# Side-chain replacements in a minibinder against a response regulator receiver domain

A phenylalanine projecting from a target helix marked the binding site, where it met side chains from a loop, a helix and the sheet of the starting 64-residue minibinder. The target was a response regulator receiver domain-containing protein from Oxalobacteraceae.

Target sequence: MTQPAPLRVLFIDDDEFVLDCFLVMAKHSNPFWQVRAAPDHHAGLDIAGEFMPHVISTDVGQMPKPGLSFARSIRRDQQLKNIFLIAVTGWCDPASMGEIDNAGFDVHLTKPVEYKLFIQHIQACALVRSMLR

Starting binder sequence: HMTPKARRVARKLLTFLLENAKDVAVDRDPARGEGLIFFRFAGKNYVLRLNIRTAKWRIEELPN

Predicted complex (target, then binder):
Amino acid sequence: MTQPAPLRVLFIDDDEFVLDCFLVMAKHSNPFWQVRAAPDHHAGLDIAGEFMPHVISTDVGQMPKPGLSFARSIRRDQQLKNIFLIAVTGWCDPASMGEIDNAGFDVHLTKPVEYKLFIQHIQACALVRSMLR
Amino acid sequence: HMTPKARRVARKLLTFLLENAKDVAVDRDPARGEGLIFFRFAGKNYVLRLNIRTAKWRIEELPN
């Protein structure tokens, strides 16, 4: 079995504390993952095109919810459309959950973001990648 | 805005809790200017509150 290339993960969040926590969690779980961070969705989209992540975790934001536009941009891009997308939100009513699903997110996590659950979704992506090779 | 001292303290505290506690979760309290780390230790639930400017922190036990 050939060893797969390291998983590439991009975290997007405008909160410096939250973003930093995600970086620590990823390193604690698997120091061989390649991890990048972006402070907003514009920078995140630029990094996605350059870094070509396998997984993106992003906050959705308040109205007009730029994370939804971001996800739709990812899904419309032929090179990026298959990226595994995780939405991270606070409160979410049923209508907002529907918007998140319709934007093309694969997984939705609510704050507070639990380490074990967060890492499990990222690890699941890595496992599926290794099986499909 | 998170100060460099608060960043260093937050990283050390989170790493310690990831190694020694269960059910670690993270959130933000913008109204108080705090980062939050929830955790379970010795059968009880806690929150660590870190001021992102001053790096001062405290731990509070949560009711169950």

The binder's first helix lay against the target helix bearing this phenylalanine, F17, along with D20, C21, V24, M25 and H28. Beside it, binder V24 and V26 formed backbone hydrogen bonds with target Y115 and V113, respectively. Each candidate was made from the current lead, the best design up to that point, and compared with it. All structures, and every gain, loss or lack of effect, were computed rather than measured.

## The surroundings of target F17

The first candidate carried R28A, in the binder's first strand, where the arginine had rested against target D15 and F17 and formed a salt bridge with D15. Predicted affinity increased, and this candidate became the current lead. The alanine only grazed target D15 and V18, while binder V26 gained a contact with target F22. Removing the long side chain may have let the strand settle more closely, outweighing the lost salt bridge.

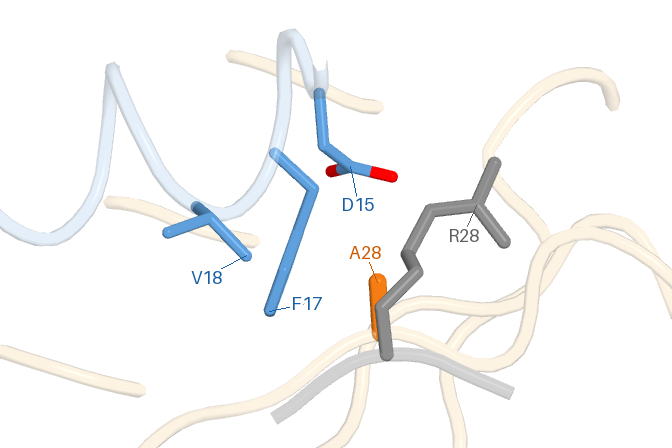
R28A is shown with the old side chain in gray, the new one in orange, and target D15, F17 and V18 in blue. Only one of the repeated predictions is pictured each time, with dashes for its possible hydrogen bonds; the text counts only contacts that most of the models share.

A10V, in the first helix, was combined with F38H, in the second strand. Binder A10 had touched target F17, and F38 had lain against target P112. The pair underperformed in silico and was discarded. Both new residues kept the same partners, so the contacts did not explain the loss. Valine suits helices less well than alanine, and histidine is more polar than phenylalanine, so either could have contributed.

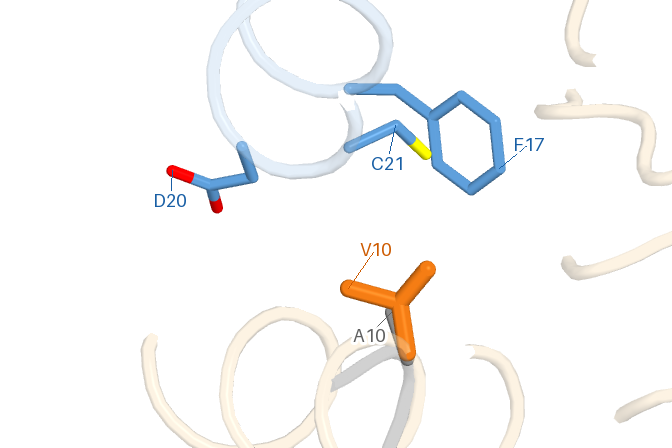
A10V is shown with target F17, D20 and C21.

The next candidate joined E19Q, at a helix position that had brushed target H28, with I37E, at a second-strand position that had packed against target F17. It was predicted to bind far worse. No reliable binding arrangement emerged, leaving its contacts unknown. Placing a charge against an aromatic ring seemed the likelier cause, although I37E was not tested alone.

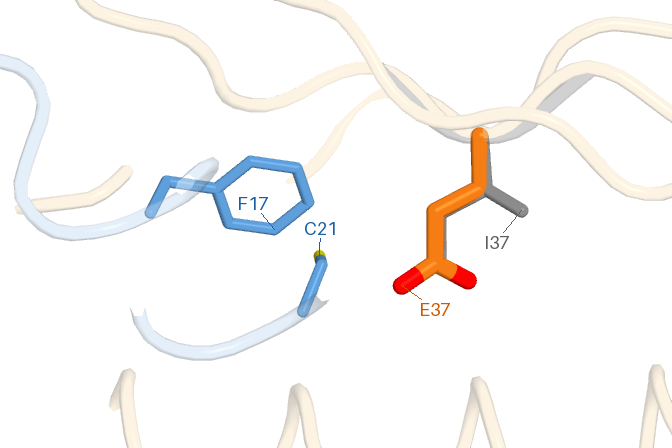
I37E is shown with target F17 and C21, with the variant superimposed on the earlier design's pose.

## The periphery and the rim at target H28

A31V enlarged a binder loop residue that had no persistent contact with the target. The replacement was predicted to be tolerated, without benefit, and was not kept. The valine likewise found no lasting partner.

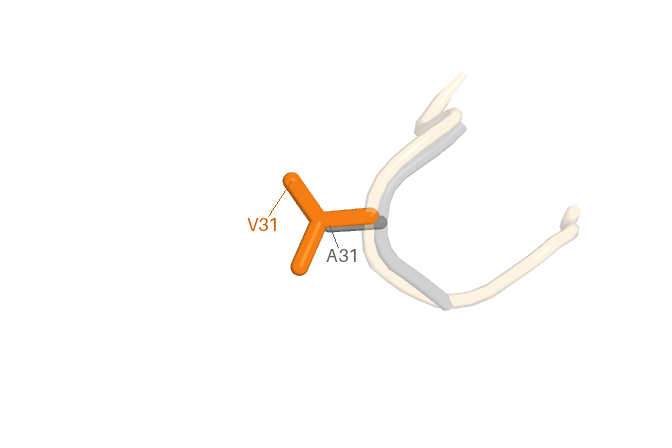
A31V is shown, with no target residue near enough to draw.

N45D introduced a negative charge into the binder's third strand, where the asparagine had not steadily engaged the target. Predicted affinity was essentially unchanged, and the current lead stood. The aspartate also stayed out of the interface, presumably too distant for its charge to matter.

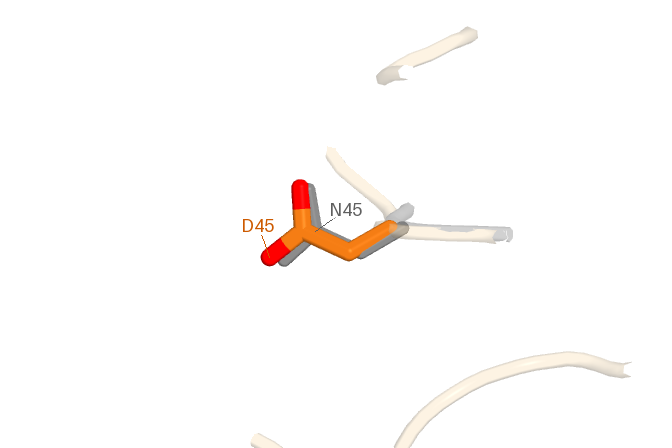
N45D is shown, with no target residue in drawing range.

E19L placed a hydrophobic side chain where the binder's glutamate had skimmed target H28. The candidate performed on a par with the current lead in silico and was set aside. Leucine did pack against H28, suggesting that a fuller contact at this rim was worth little.

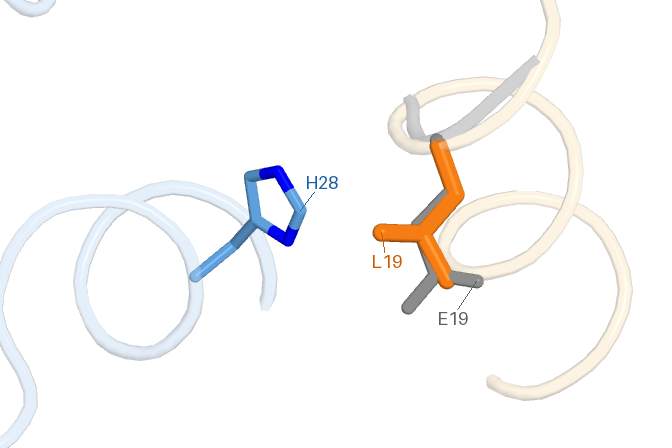
E19L is shown beside target H28.

## The acidic stretch from target D14 to D20

R7L replaced an arginine in the binder's first helix that had lain against target D20 and formed a salt bridge with it. Predicted affinity decreased, so R7 was retained. Leucine still touched D20 but could not pair with its carboxylate. The charge interaction, more than simple contact, appeared to be what this position contributed.

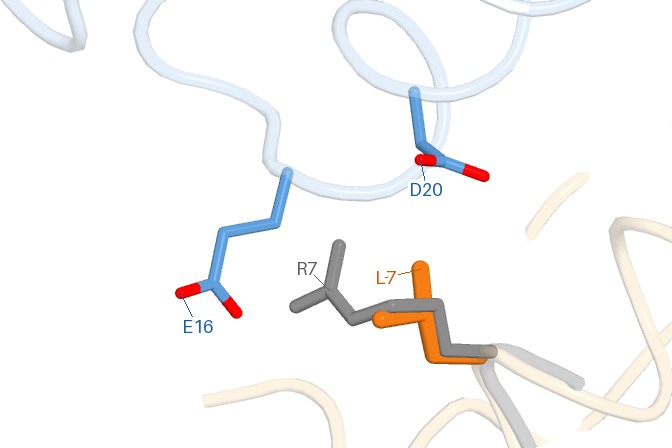
R7L is shown with target E16 and D20.

Near the binder's N terminus, M2L altered a loop residue that had contacted target E16 and F17 and made a backbone hydrogen bond to E16. The predicted effect was neutral, and methionine stayed. Leucine preserved both interactions with E16 but lost F17, while binder L14 gained target M25. These shifts may have offset each other, or the side chain may have mattered less than the backbone.

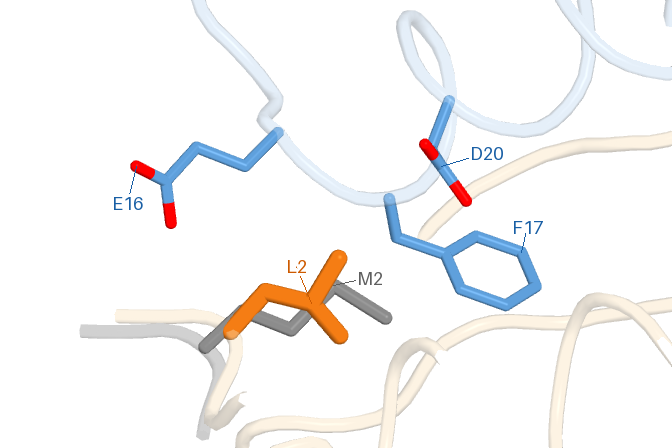
M2L is shown with target E16, F17 and D20.

A28K put a positive charge where the binder's alanine had lightly touched target D15 and V18. This replacement was predicted to be damaging and was dropped. Lysine formed a salt bridge with target D14 and packed against D15 and V18, but it also approached the like-charged target K111, and binder V26 lost target F22. As with the original arginine, a long basic side chain seemed to gain an ion pair at the expense of neighboring hydrophobic packing.

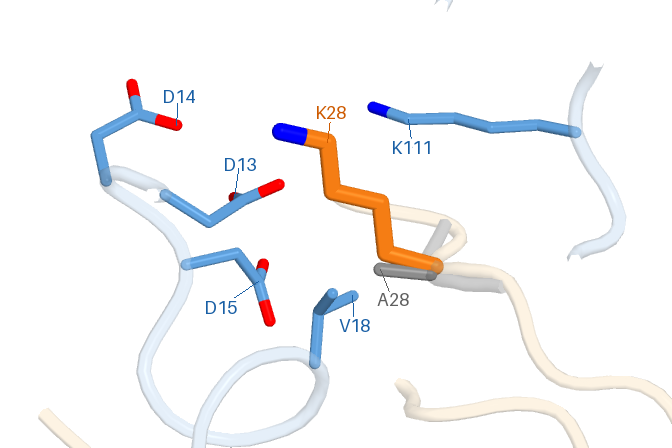
A28K is shown among target D13, D14, D15, V18 and K111.

M2L was then paired with R32H. Binder M2 had engaged target E16 and F17, whereas the loop residue R32 had no regular partner on the target. The candidate was predicted to bind about as well as the current lead, and neither replacement was adopted. Leucine again held E16 and its hydrogen bond while giving up F17, and the histidine remained uninvolved, consistent with the result for M2L alone.

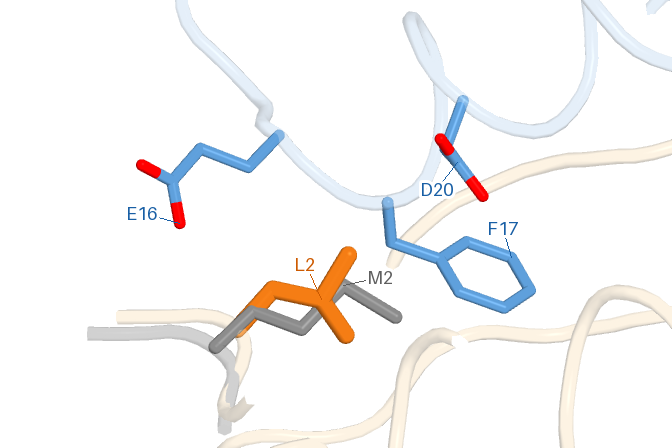
M2L, from the pairing with R32H, is shown with target E16, F17 and D20.

## The strand edge along target P112 to Y115

A25Y introduced an aromatic ring into the binder's first strand, where alanine had sat against target P112 and E114. Predicted affinity decreased sharply, and alanine was kept. Tyrosine retained only P112. The backbone hydrogen bond between binder V26 and target V113 disappeared, as did the packing of binder D27 against target K111 and of binder R11 against target D20.

New interactions did not compensate: binder R7 formed a salt bridge with target E16, and binder L14 and E19 reached target M25 and H28, respectively. The ring probably pried the strand away from the target loop and shifted the binder as a whole.

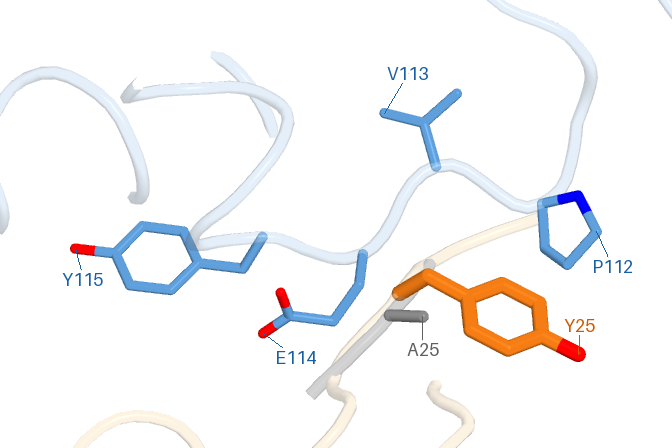
A25Y is shown with target P112, V113, E114 and Y115.

## The face opposite target D15 to F17, and outlying positions

A10G removed the methyl group that the binder's helix had presented to target F17, and the accompanying K22E reversed the charge of a loop residue with no stable target contact. This candidate outperformed the current lead in silico and took its place. Neither new residue touched the target consistently, but binder M2 gained a contact with target D20.

Glycine may have made room around F17, which would fit the earlier loss in the candidate containing valine here. K22E could instead have acted through longer-range electrostatics or the shape of the loop. Neither was tested alone, so the gain belonged to the pair.

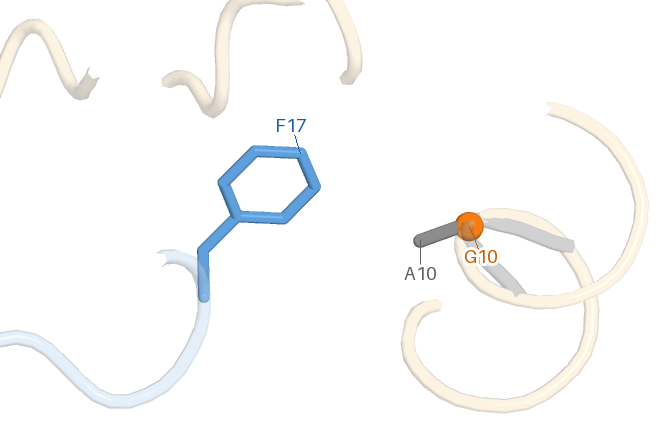
A10G is shown beside target F17.

M2I and D23N were introduced together. Binder M2 now lay against target E16, F17 and D20. Binder D23, near the like-charged target E114 in the starting design, had no persistent contact in the current lead. Predicted affinity hardly moved, and the pair was not carried forward. Isoleucine kept E16, F17 and the backbone hydrogen bond but lost D20, and the asparagine found no partner. Position 2 again appeared to accept another hydrophobic side chain.

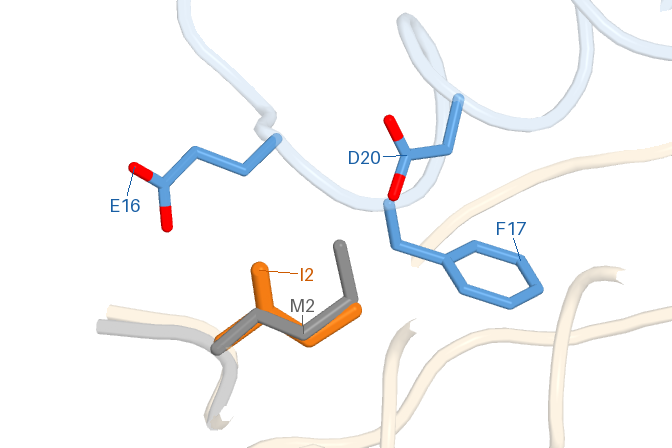
M2I is shown with target E16, F17 and D20.

A28R restored the binder's original residue at a position where alanine now packed against target D15. The candidate was predicted to bind worse, and A28 remained. Arginine recovered its salt bridge with D15 and its contact with F17, but binder V26 lost target F22, and binder R11 no longer packed against target D20. This mirrored R28A and strengthened the inference that a small residue here let V26 seat more fully.

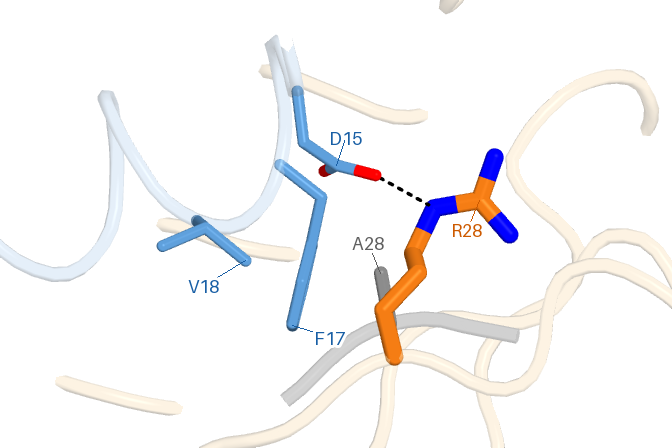
A28R is shown with target D15, F17 and V18.

N51D changed an asparagine in the binder's third strand that had made no sustained contact with the target. It was predicted to be tolerated but offered no advantage, leaving the current lead in place. The aspartate was equally unengaged, which probably accounted for the lack of effect.

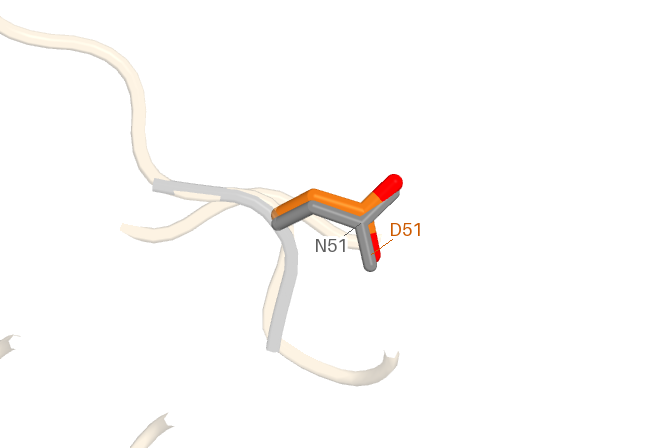
N51D is shown, with no target residue close enough to include.

## The sheet beside target K111 and P112

D27W and G35Y placed large aromatic residues in the binder's first and second strands. D27 had rested against target K111 and P112, and G35 had only just reached target F17. The candidate underperformed by a wide margin in silico and was rejected. It could not be placed on the target with confidence, so no new contacts were assigned. Either ring could have crowded the interface, and replacing a glycine might also have disturbed the binder's own fold.

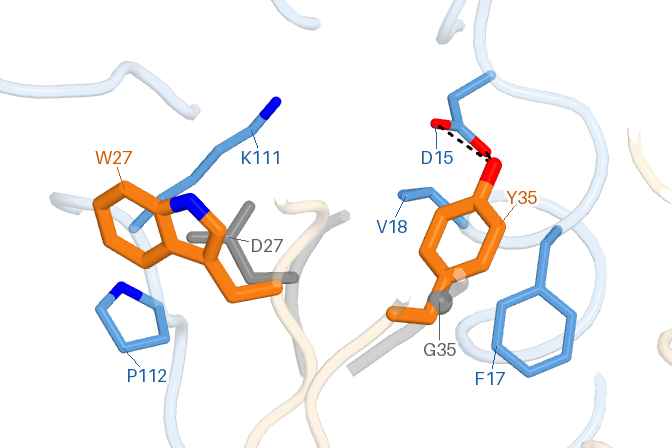
D27W and G35Y are shown with target D15, F17, V18, K111 and P112.

V26I and D27R altered adjacent residues of the first strand. Binder V26 had contacted target C21, F22 and M25 while hydrogen bonding to the V113 backbone, and D27 had contacted target K111 and P112. Together they were predicted to be damaging, and neither was retained. Isoleucine kept all of valine's interactions and added target V18, whereas arginine held only P112. Binder M2 also lost target D20. Exchanging a negative charge for a positive one beside K111 was a plausible cause, although crowding by isoleucine could not be excluded.

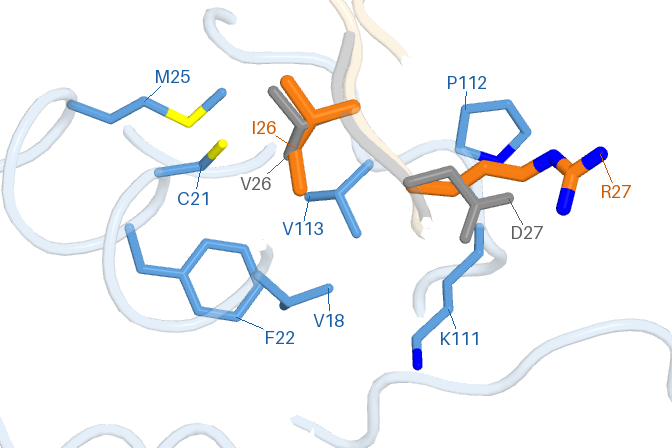
V26I and D27R are shown with target V18, C21, F22, M25, K111, P112 and V113.

## The interface as a whole

The best design overall carried R28A, A10G and K22E. It was predicted to bind far better than the starting design, and its interface was modelled with confidence.

Final binder sequence: HMTPKARRVGRKLLTFLLENAEDVAVDADPARGEGLIFFRFAGKNYVLRLNIRTAKWRIEELPN

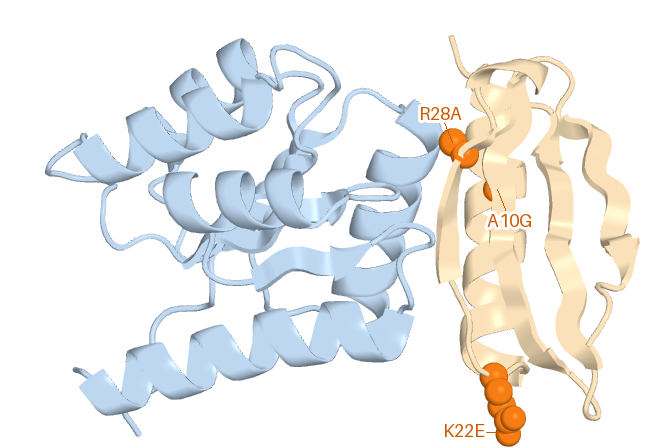
The final complex is shown with the target in pale blue, the binder in pale orange, and the side chains that differ from the start as orange spheres.

The predictions favored a closely fitted first strand, with binder V24 and V26 hydrogen bonded to the target backbone at Y115 and V113. Alanine was preferred at binder positions 25 and 28, while V26 supplied hydrophobic packing against target C21, F22 and M25. Binder D27 and F38, beside target P112, appeared worth keeping, although each was changed only alongside another residue.

Along the target helix, the favored design met D20 with the positive charges of binder R7 and R11, and covered the surface from C21 to H28 with L14 and L18. Of these binder residues, only R7 was tested. Target F17 was surrounded by hydrophobic binder residues M2, I37 and L50. Position 2 also accepted leucine or isoleucine, and paired replacements suggested keeping position 10 very small.

The predictions disfavored an aromatic ring at binder position 25, long basic residues at 28 even when they formed salt bridges, and loss of the charge at 7. Less certainly, they argued against a charge at 37, bulk at 27 or 35, and a positive charge beside target K111.